Designing a minibinder against protocadherin-15

The target is a cadherin domain of protocadherin-15, a component of the tip links in inner-ear hair cells. The site is a stretch of beta strands and adjoining loops, and the binder is an 81-residue miniprotein.

Target sequence: PYLPRNLSVVEEEANAFVGQVKATDPDAGINGQVHYSLGNFNNLFRITSNGSIYTAVKLNREVRDYYELVVVATDGAVHPRHSTLTLAIKVLDIDDNSPVF

Starting binder: SNYLTIFVELEDGKVSKKELEKIAKEAKDALEKKSGAKVEAEVLMENGLYFMLTDYKGKIVYINGVKKAADVVDKVVKVLD

Predicted structure:
Amino acid sequence: PYLPRNLSVVEEEANAFVGQVKATDPDAGINGQVHYSLGNFNNLFRITSNGSIYTAVKLNREVRDYYELVVVATDGAVHPRHSTLTLAIKVLDIDDNSPVF
Amino acid sequence: SNYLTIFVELEDGKVSKKELEKIAKEAKDALEKKSGAKVEAEVLMENGLYFMLTDYKGKIVYINGVKKAADVVDKVVKVLD
């Protein structure tokens, strides 16, 4: 099964949950740990050791409403390998369109 | 793990993917020469580079806002200082 690549997060909220990724190593040895890092926008997003992604700052949808965030997963094997995953993140309006007539 | 990871982000729209690949190879070679470590390199997206040095000090370094691709090799090698 594929992880979802299209995520959303509301603007103007730091530490907002964006989504979670999980990389597995089918040939993992005894300690098949995976280390996550961000390949871009590391000043705007953060990723935890379990693959959970949060905003690090309040995003401003008027500045930018879309990000392609690169996640890098590296195994902890003696001969480490890495893989990348690109997430499409849409920034949503926190004060949504209230209808006005 | 004792991996040095270096992420480089150039300013948008300044460099083709072909130029990024050339610069990634040049930076990889320079890093290997100075460090003595095996280096992996990869182009990320349209404006980013990834380098990993095995058996080196374990940390992650970000080099953002690089205006010219020609500056990449010197900037990544300086991380080894």
């Amino acid at each position: 099964p594929y992880l979802p690549r299209n995520l959303s997060v509301v603007e103007e909220e730091a530490n907002a949950f964006v989504g979670q990724v999980k990389a597995t190593d089918p040939d993992a040895g005894i300690n098949g740990q995976v280390h996550y890092s961000l390949g871009n926008f590391n000043n705007l997003f953060r990723i935890t050791s379990n693959g959970s992604i949060y905003t690090a700052v309040k995003l401003n949808r008027e500045v930018r409403d879309y990000y392609e965030l690169v996640v890098v997963a590296t195994d902890g094997a003696v001969h480490p390998r890495h893989s990348t995953l690109t997430l499409a993140i849409k920034v949503l309006d926190i004060d949504d369109n209230s209808p006005v007539f | 793990s004792n991996y040095l990871t270096i992420f480089v982000e150039l300013e948008d729209g300044k460099v083709s993917k072909k130029e990024l690949e050339k610069i990634a190879k040049e930076a990889k070679d320079a890093l290997e020469k100075k460090s003595g470590a095996k280096v992996e390199a990869e182009v990320l997206m349209e404006n980013g580079l990834y380098f990993m040095l095995t058996d080196y000090k374990g940390k992650i370094v970000y080099i953002n806002g690089v205006k010219k691709a020609a500056d990449v090799v010197d900037k990544v090698v300086k991380v080894l200082d």

All structures here, and all gains, losses and neutral outcomes, are computed rather than measured. Each trial makes substitutions in the running best binder and is compared with it.

Q: Gly48 lies in the binder's third strand, and its contacts are unknown because the starting design has no reliable placement on the target. Would you expect G48I to loosen the binder's hold?

A: No, the predicted hold tightens, and G48I is kept. The binder now settles with Ile48 against target Asn40. Isoleucine probably supplies surface that glycine lacks, and may steady the strand.

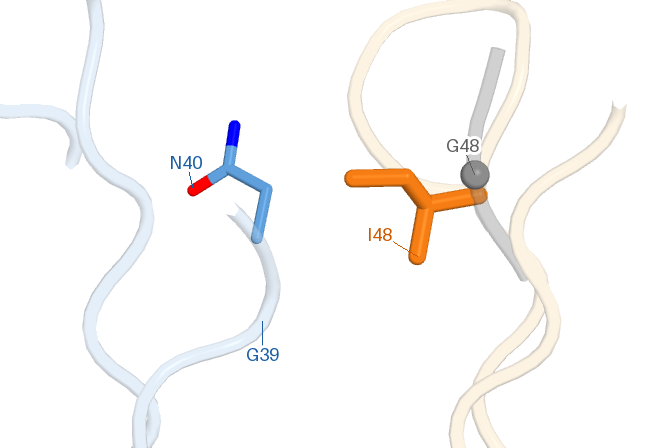
G48I beside target Gly39 and Asn40, with the old residue gray, the new one orange and the target's residues blue. Each close-up shows one of several predicted models, with close polar atoms joined by dashes; a bond that most other predictions lack is treated as absent in the text.

Q: In the binder's first three strands, Phe7 rests on target Ser37, Leu38, Gly39 and Val72, Glu42 hydrogen-bonds to target His82, Leu44 meets target Thr84, and Met52 meets target Pro80. Are F7A, E42L, L44E and M52L together expected to enhance or reduce affinity?

A: They are expected to reduce it greatly and are dropped. The binder can no longer be placed reliably. Losing the broad phenylalanine contact could matter, but no substitution is tested alone.

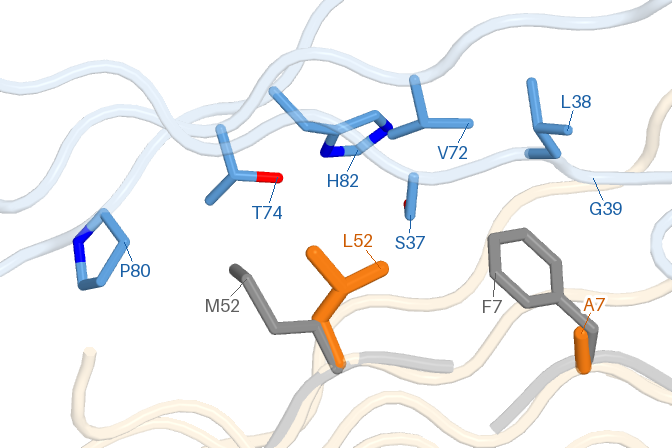
F7A and M52L, laid onto the earlier pose, near target Ser37, Leu38, Val72 and Pro80.

Q: Tyr50, in the binder's third strand, lies against target Val72 and His82. How would Y50F change engagement with the target?

A: It strengthens predicted engagement and joins the running best. Phe50 keeps the same partners, suggesting that the ring is useful while the hydroxyl is unwelcome beside a nonpolar valine.

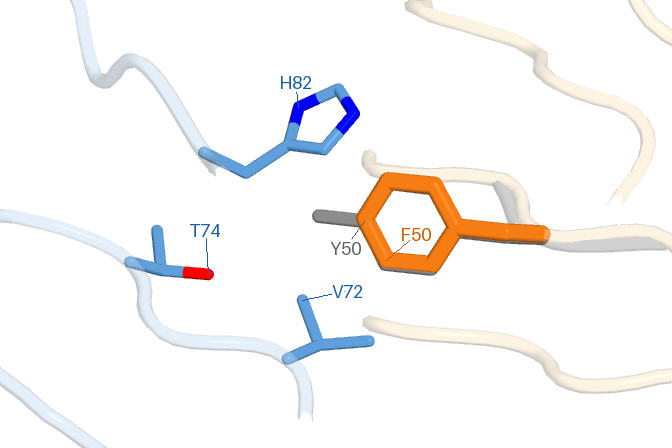
Y50F with target Val72, Thr74 and His82.

Q: The binder's terminal Ser1 touches target His35. On its strands, Glu40 hydrogen-bonds to target His82, Met45 meets target Glu68 and Val70, and Phe50 meets target Val72 and His82. Would you expect S1Y, E40Y, M45Q and F50H to loosen the hold?

A: Yes, the modelled hold loosens, and the set is discarded. Tyr1 adds target Thr74, Tyr40 trades its hydrogen bond for contact with target Pro80, and Gln45 leaves target Glu68 and hydrogen-bonds to Thr86. His50 loses target Val72, and binder Thr54 loses target Pro80. The losses may outweigh the gains, though blame cannot be divided.

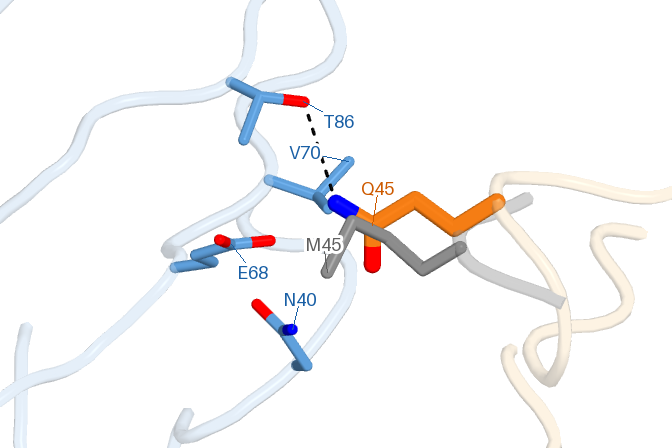
M45Q near target Asn40, Glu68, Val70 and Thr86.

Q: Binder Phe50 spans target Val72 and His82. Is F50N expected to be affinity-enhancing or affinity-reducing?

A: It is expected to be strongly reducing, so Phe50 stays. No dependable complex emerges, probably because small, polar asparagine cannot replace a large hydrophobic surface.

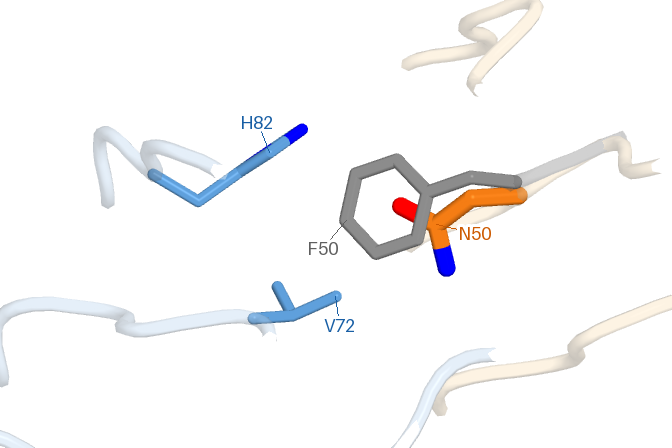
F50N with target Val72 and His82.

Q: The binder's loop residue Lys38 has no lasting target contact, while Tyr62, in its fourth strand, hydrogen-bonds to the backbone of target Leu38 and leans on Asn42. How would K38S with Y62L change engagement?

A: Predicted engagement weakens sharply, and neither is kept. The binder's position becomes uncertain. Leucine's side chain cannot hydrogen-bond, a plausible cause, although K38S may contribute.

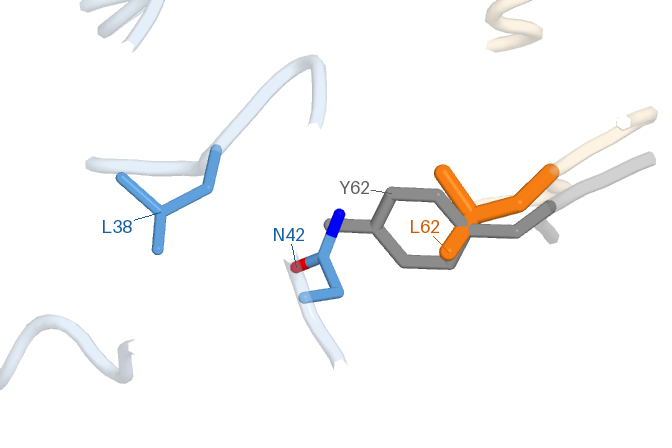
Y62L beside target Leu38 and Asn42.

Q: Binder Glu42, in the second strand, hydrogen-bonds to target His82, and Ile60, in the fourth, grazes target Ser37. Would you expect E42I with I60Y to loosen the hold?

A: Yes, the predicted hold loosens greatly, and both are dropped. No clear binding arrangement remains. Both trials replacing Glu42 fare badly, hinting that its hydrogen bond matters, but neither isolates it, and the bulky tyrosine could also interfere.

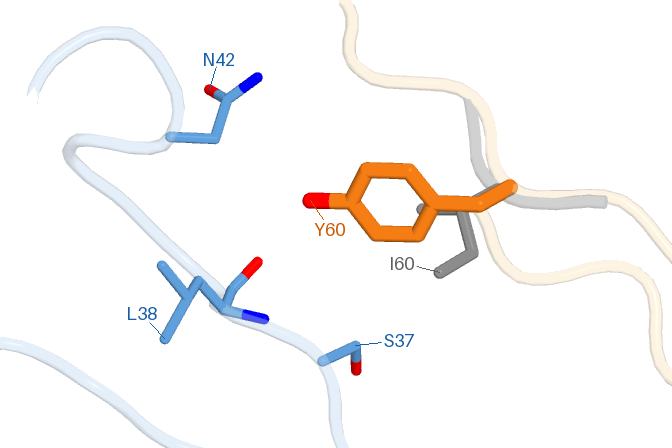
I60Y, laid onto the earlier pose, near target Ser37, Leu38 and Asn42.

Q: Leu44, in the binder's second strand, sits against target Thr84. Is L44Y expected to enhance or reduce affinity?

A: It is expected to reduce it, so Leu44 remains. The variant has no trustworthy placement, perhaps because a long, rigid tyrosine fits this space poorly.

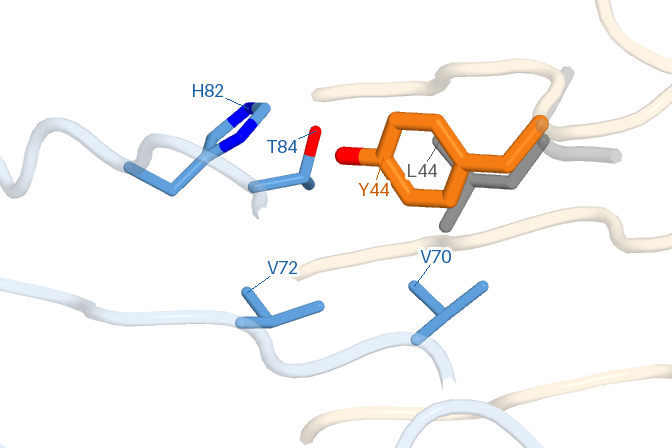
L44Y near target Val70, Val72, His82 and Thr84.

Q: Binder Ile48 contacts target Asn40. How would I48T change engagement?

A: Modelled engagement becomes much weaker, and Ile48 stays. The binder loses its defined position. Threonine is also beta-branched and suits strands, so isoleucine's advantage probably lies in its larger nonpolar surface.

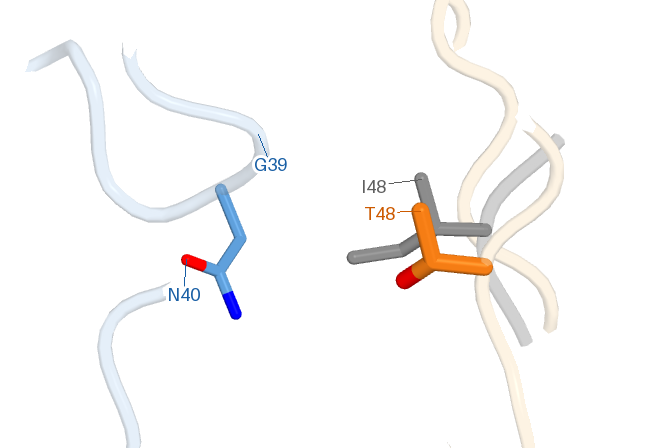
I48T beside target Gly39 and Asn40.

Q: Along the binder's third strand, Phe50 touches target Val72 and His82, and Met52 touches target Thr74 and Pro80. Would you expect F50Y with M52R to loosen the hold?

A: Yes, the computed hold is far looser, and the pair is discarded. No reliable complex is found. The earlier Tyr50 design had one and differs only at position 52, which suggests that charged arginine suits the surface around target Pro80 poorly.

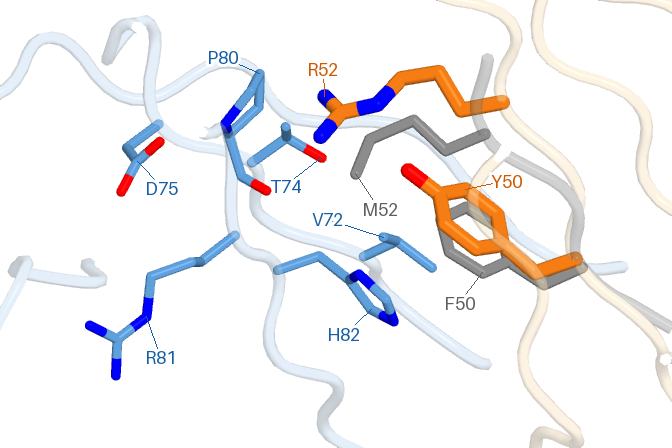
F50Y and M52R near target Val72, Thr74, Pro80 and His82.

Q: Val61, in the binder's fourth strand, makes no consistent target contact. Is V61I expected to be affinity-enhancing or affinity-reducing?

A: It is expected to be neither, and Val61 is retained. Ile61 also stays off the interface, which likely explains why this conservative substitution matters little.

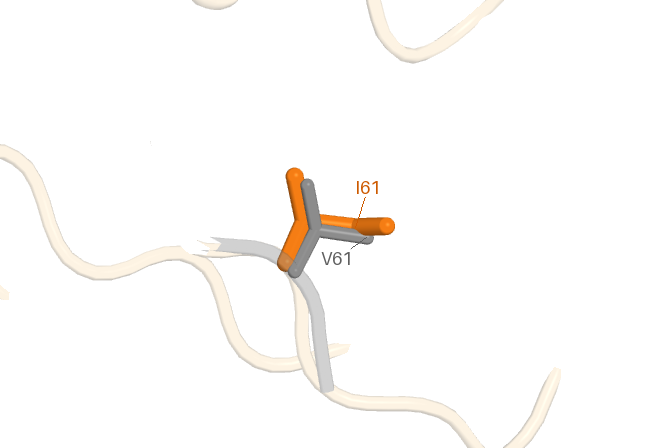
V61I, with no target residue close enough to be drawn.

Q: Binder Phe50 still rests on target Val72 and His82. How would F50M change engagement?

A: It leaves predicted engagement about the same, and the running best stands. Met50 keeps both partners, while binder Met52 shifts from target Pro80 to His82 and binder Ser1 leaves target His35. Hydrophobic bulk seems to count for more here than aromaticity.

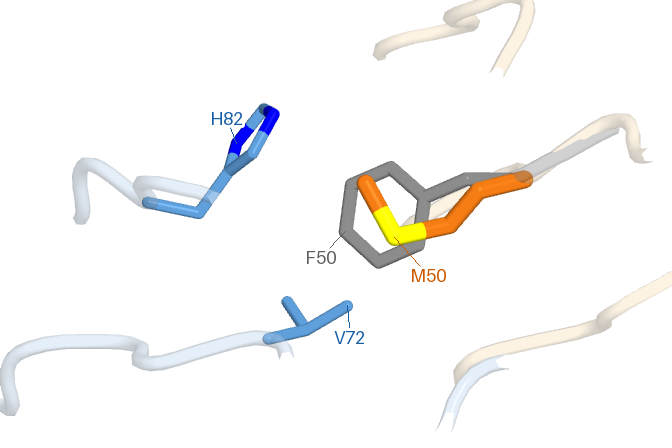
F50M with target Val72 and His82.

Q: Binder Tyr62 hydrogen-bonds to the backbone of target Leu38 and touches Asn42. Would you expect Y62T to loosen the hold?

A: Yes, the predicted hold loosens, and Y62T is dropped. Thr62 hydrogen-bonds to target Asn42 instead, and is probably too short to reach the Leu38 backbone.

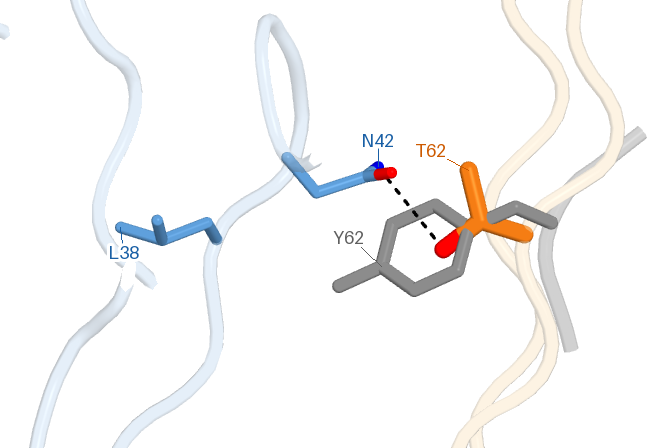
Y62T beside target Leu38 and Asn42.

Q: In the binder, first-strand Tyr3 meets target Thr74 and Pro80, second-strand Met45 meets target Glu68 and Val70, loop residue Glu46 has no regular partner, and Tyr62 engages target Leu38 and Asn42. Are Y3Q, M45P, E46K and Y62H expected to enhance or reduce affinity?

A: They are expected to enhance it, and all are carried forward. Gln3 hydrogen-bonds to the backbone of target Asp75 and still touches Pro80. Pro45 only brushes target Val70, Thr84 and Thr86. Lys46 lies along target Glu68 and Val70, forming a salt bridge with the glutamate. His62 preserves tyrosine's interactions, and binder Ile48 gains target Gly39 and Val70. The charge pairing and new hydrogen bond are plausible contributors, but the credit belongs to the set.

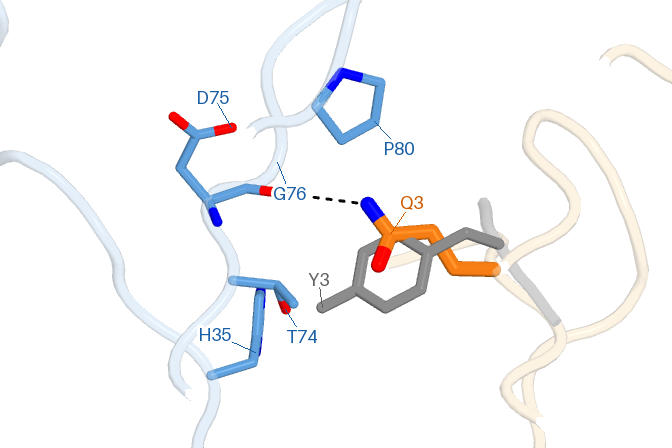
Y3Q near target His35, Thr74, Asp75, Gly76 and Pro80.

Q: Binder Ile60 makes glancing contact with target Ser37. How would I60T change engagement?

A: Modelled engagement is essentially unchanged, and the running best stands. Thr60 has no persistent target contact, and binder Gln3 loses target Pro80. Isoleucine's light touch apparently contributes little.

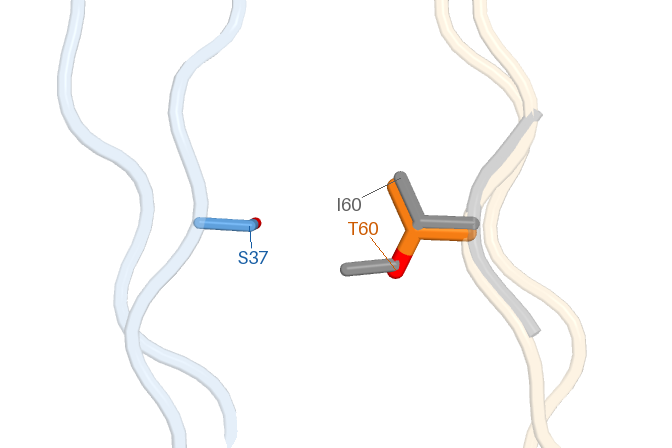
I60T beside target Ser37.

Q: Ala24, in the binder's first helix, has no stable target contact, and Ile60 skims target Ser37. Would you expect A24V with I60T to loosen the hold?

A: No, the predicted hold tightens, and both are kept. Val24 remains off the interface, and Thr60 grazes target Ser37. Binder Gln3 gains a hydrogen bond to target Thr74, and binder Pro45 takes over from Leu44 against target Thr84. Since I60T alone is neutral, A24V appears responsible, at least alongside Thr60. No direct contact explains this, though valine might adjust the binder's internal packing.

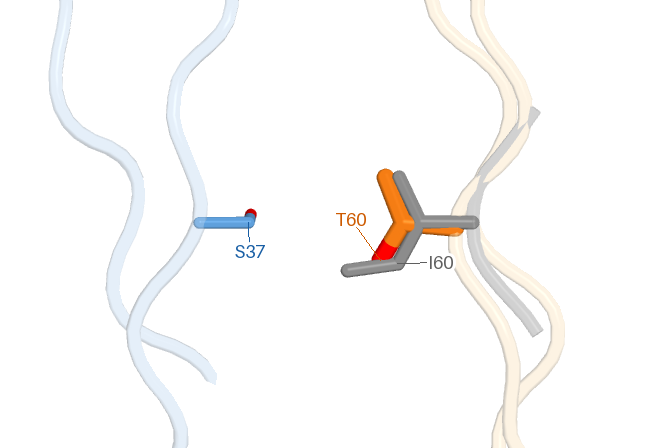
I60T near target Ser37.

Q: The binder's loop residue Lys46 touches target Val70 and forms a salt bridge with Glu68. Is K46W expected to be affinity-enhancing or affinity-reducing?

A: It is expected to be strongly reducing, so Lys46 stays. Trp46 touches target Glu68 but loses the salt bridge and Val70, while binder Pro45 leaves target Thr84. This spot probably favors a flexible, positively charged side chain.

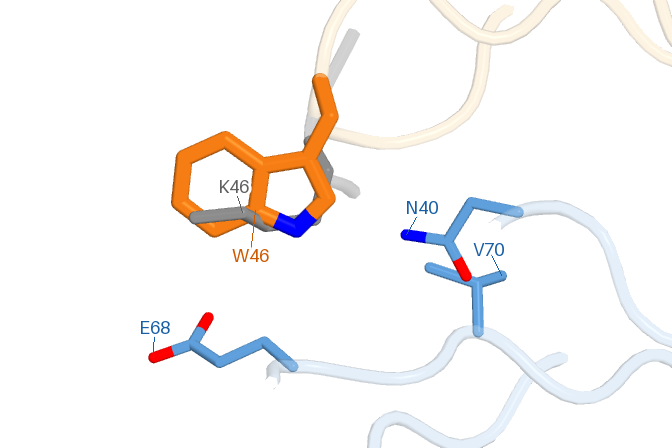
K46W near target Asn40, Glu68 and Val70.

The overall best design carries Y3Q, A24V, M45P, E46K, G48I, Y50F, I60T and Y62H. It is predicted to bind far better than the start, with a confidently modelled interface.

Final binder: SNQLTIFVELEDGKVSKKELEKIVKEAKDALEKKSGAKVEAEVLPKNILFFMLTDYKGKTVHINGVKKAADVVDKVVKVLD

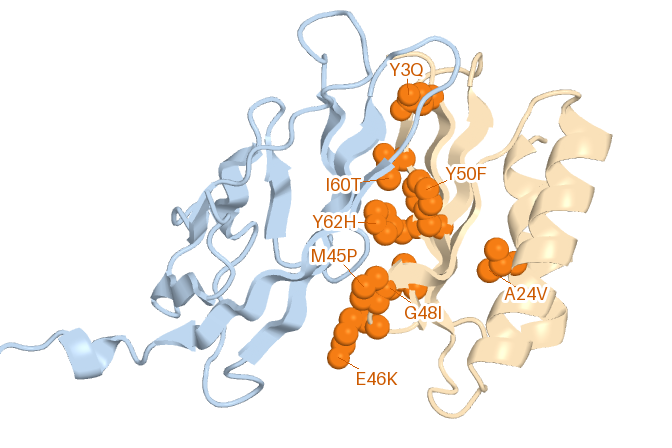
The final complex, with the target pale blue, the binder pale orange and side chains that differ from the start as orange spheres.

The predictions favor a binder sheet with a hydrophobic center: isoleucine at 48 against target Gly39, Asn40 and Val70, phenylalanine or methionine at 50 against target Val72 and His82, and methionine at 52 against target Thr74 and Pro80. Binder Phe7 covers target Ser37 to Gly39 and Val72, though it is never tested alone.

Around that center, they favor lysine at binder position 46 for target Glu68, and tyrosine or histidine at 62 to reach the backbone of target Leu38. Hydrogen bonds from binder Gln3 to target Thr74 and Asp75, and from binder Glu42 to target His82, have support only from combined substitutions. Binder Val24 seems to help indirectly. In the binder, the predictions argue against glycine or threonine at 48, polar groups at 50, arginine at 52, tyrosine at 44, tryptophan at 46, and side chains at 62 that give up the backbone hydrogen bond.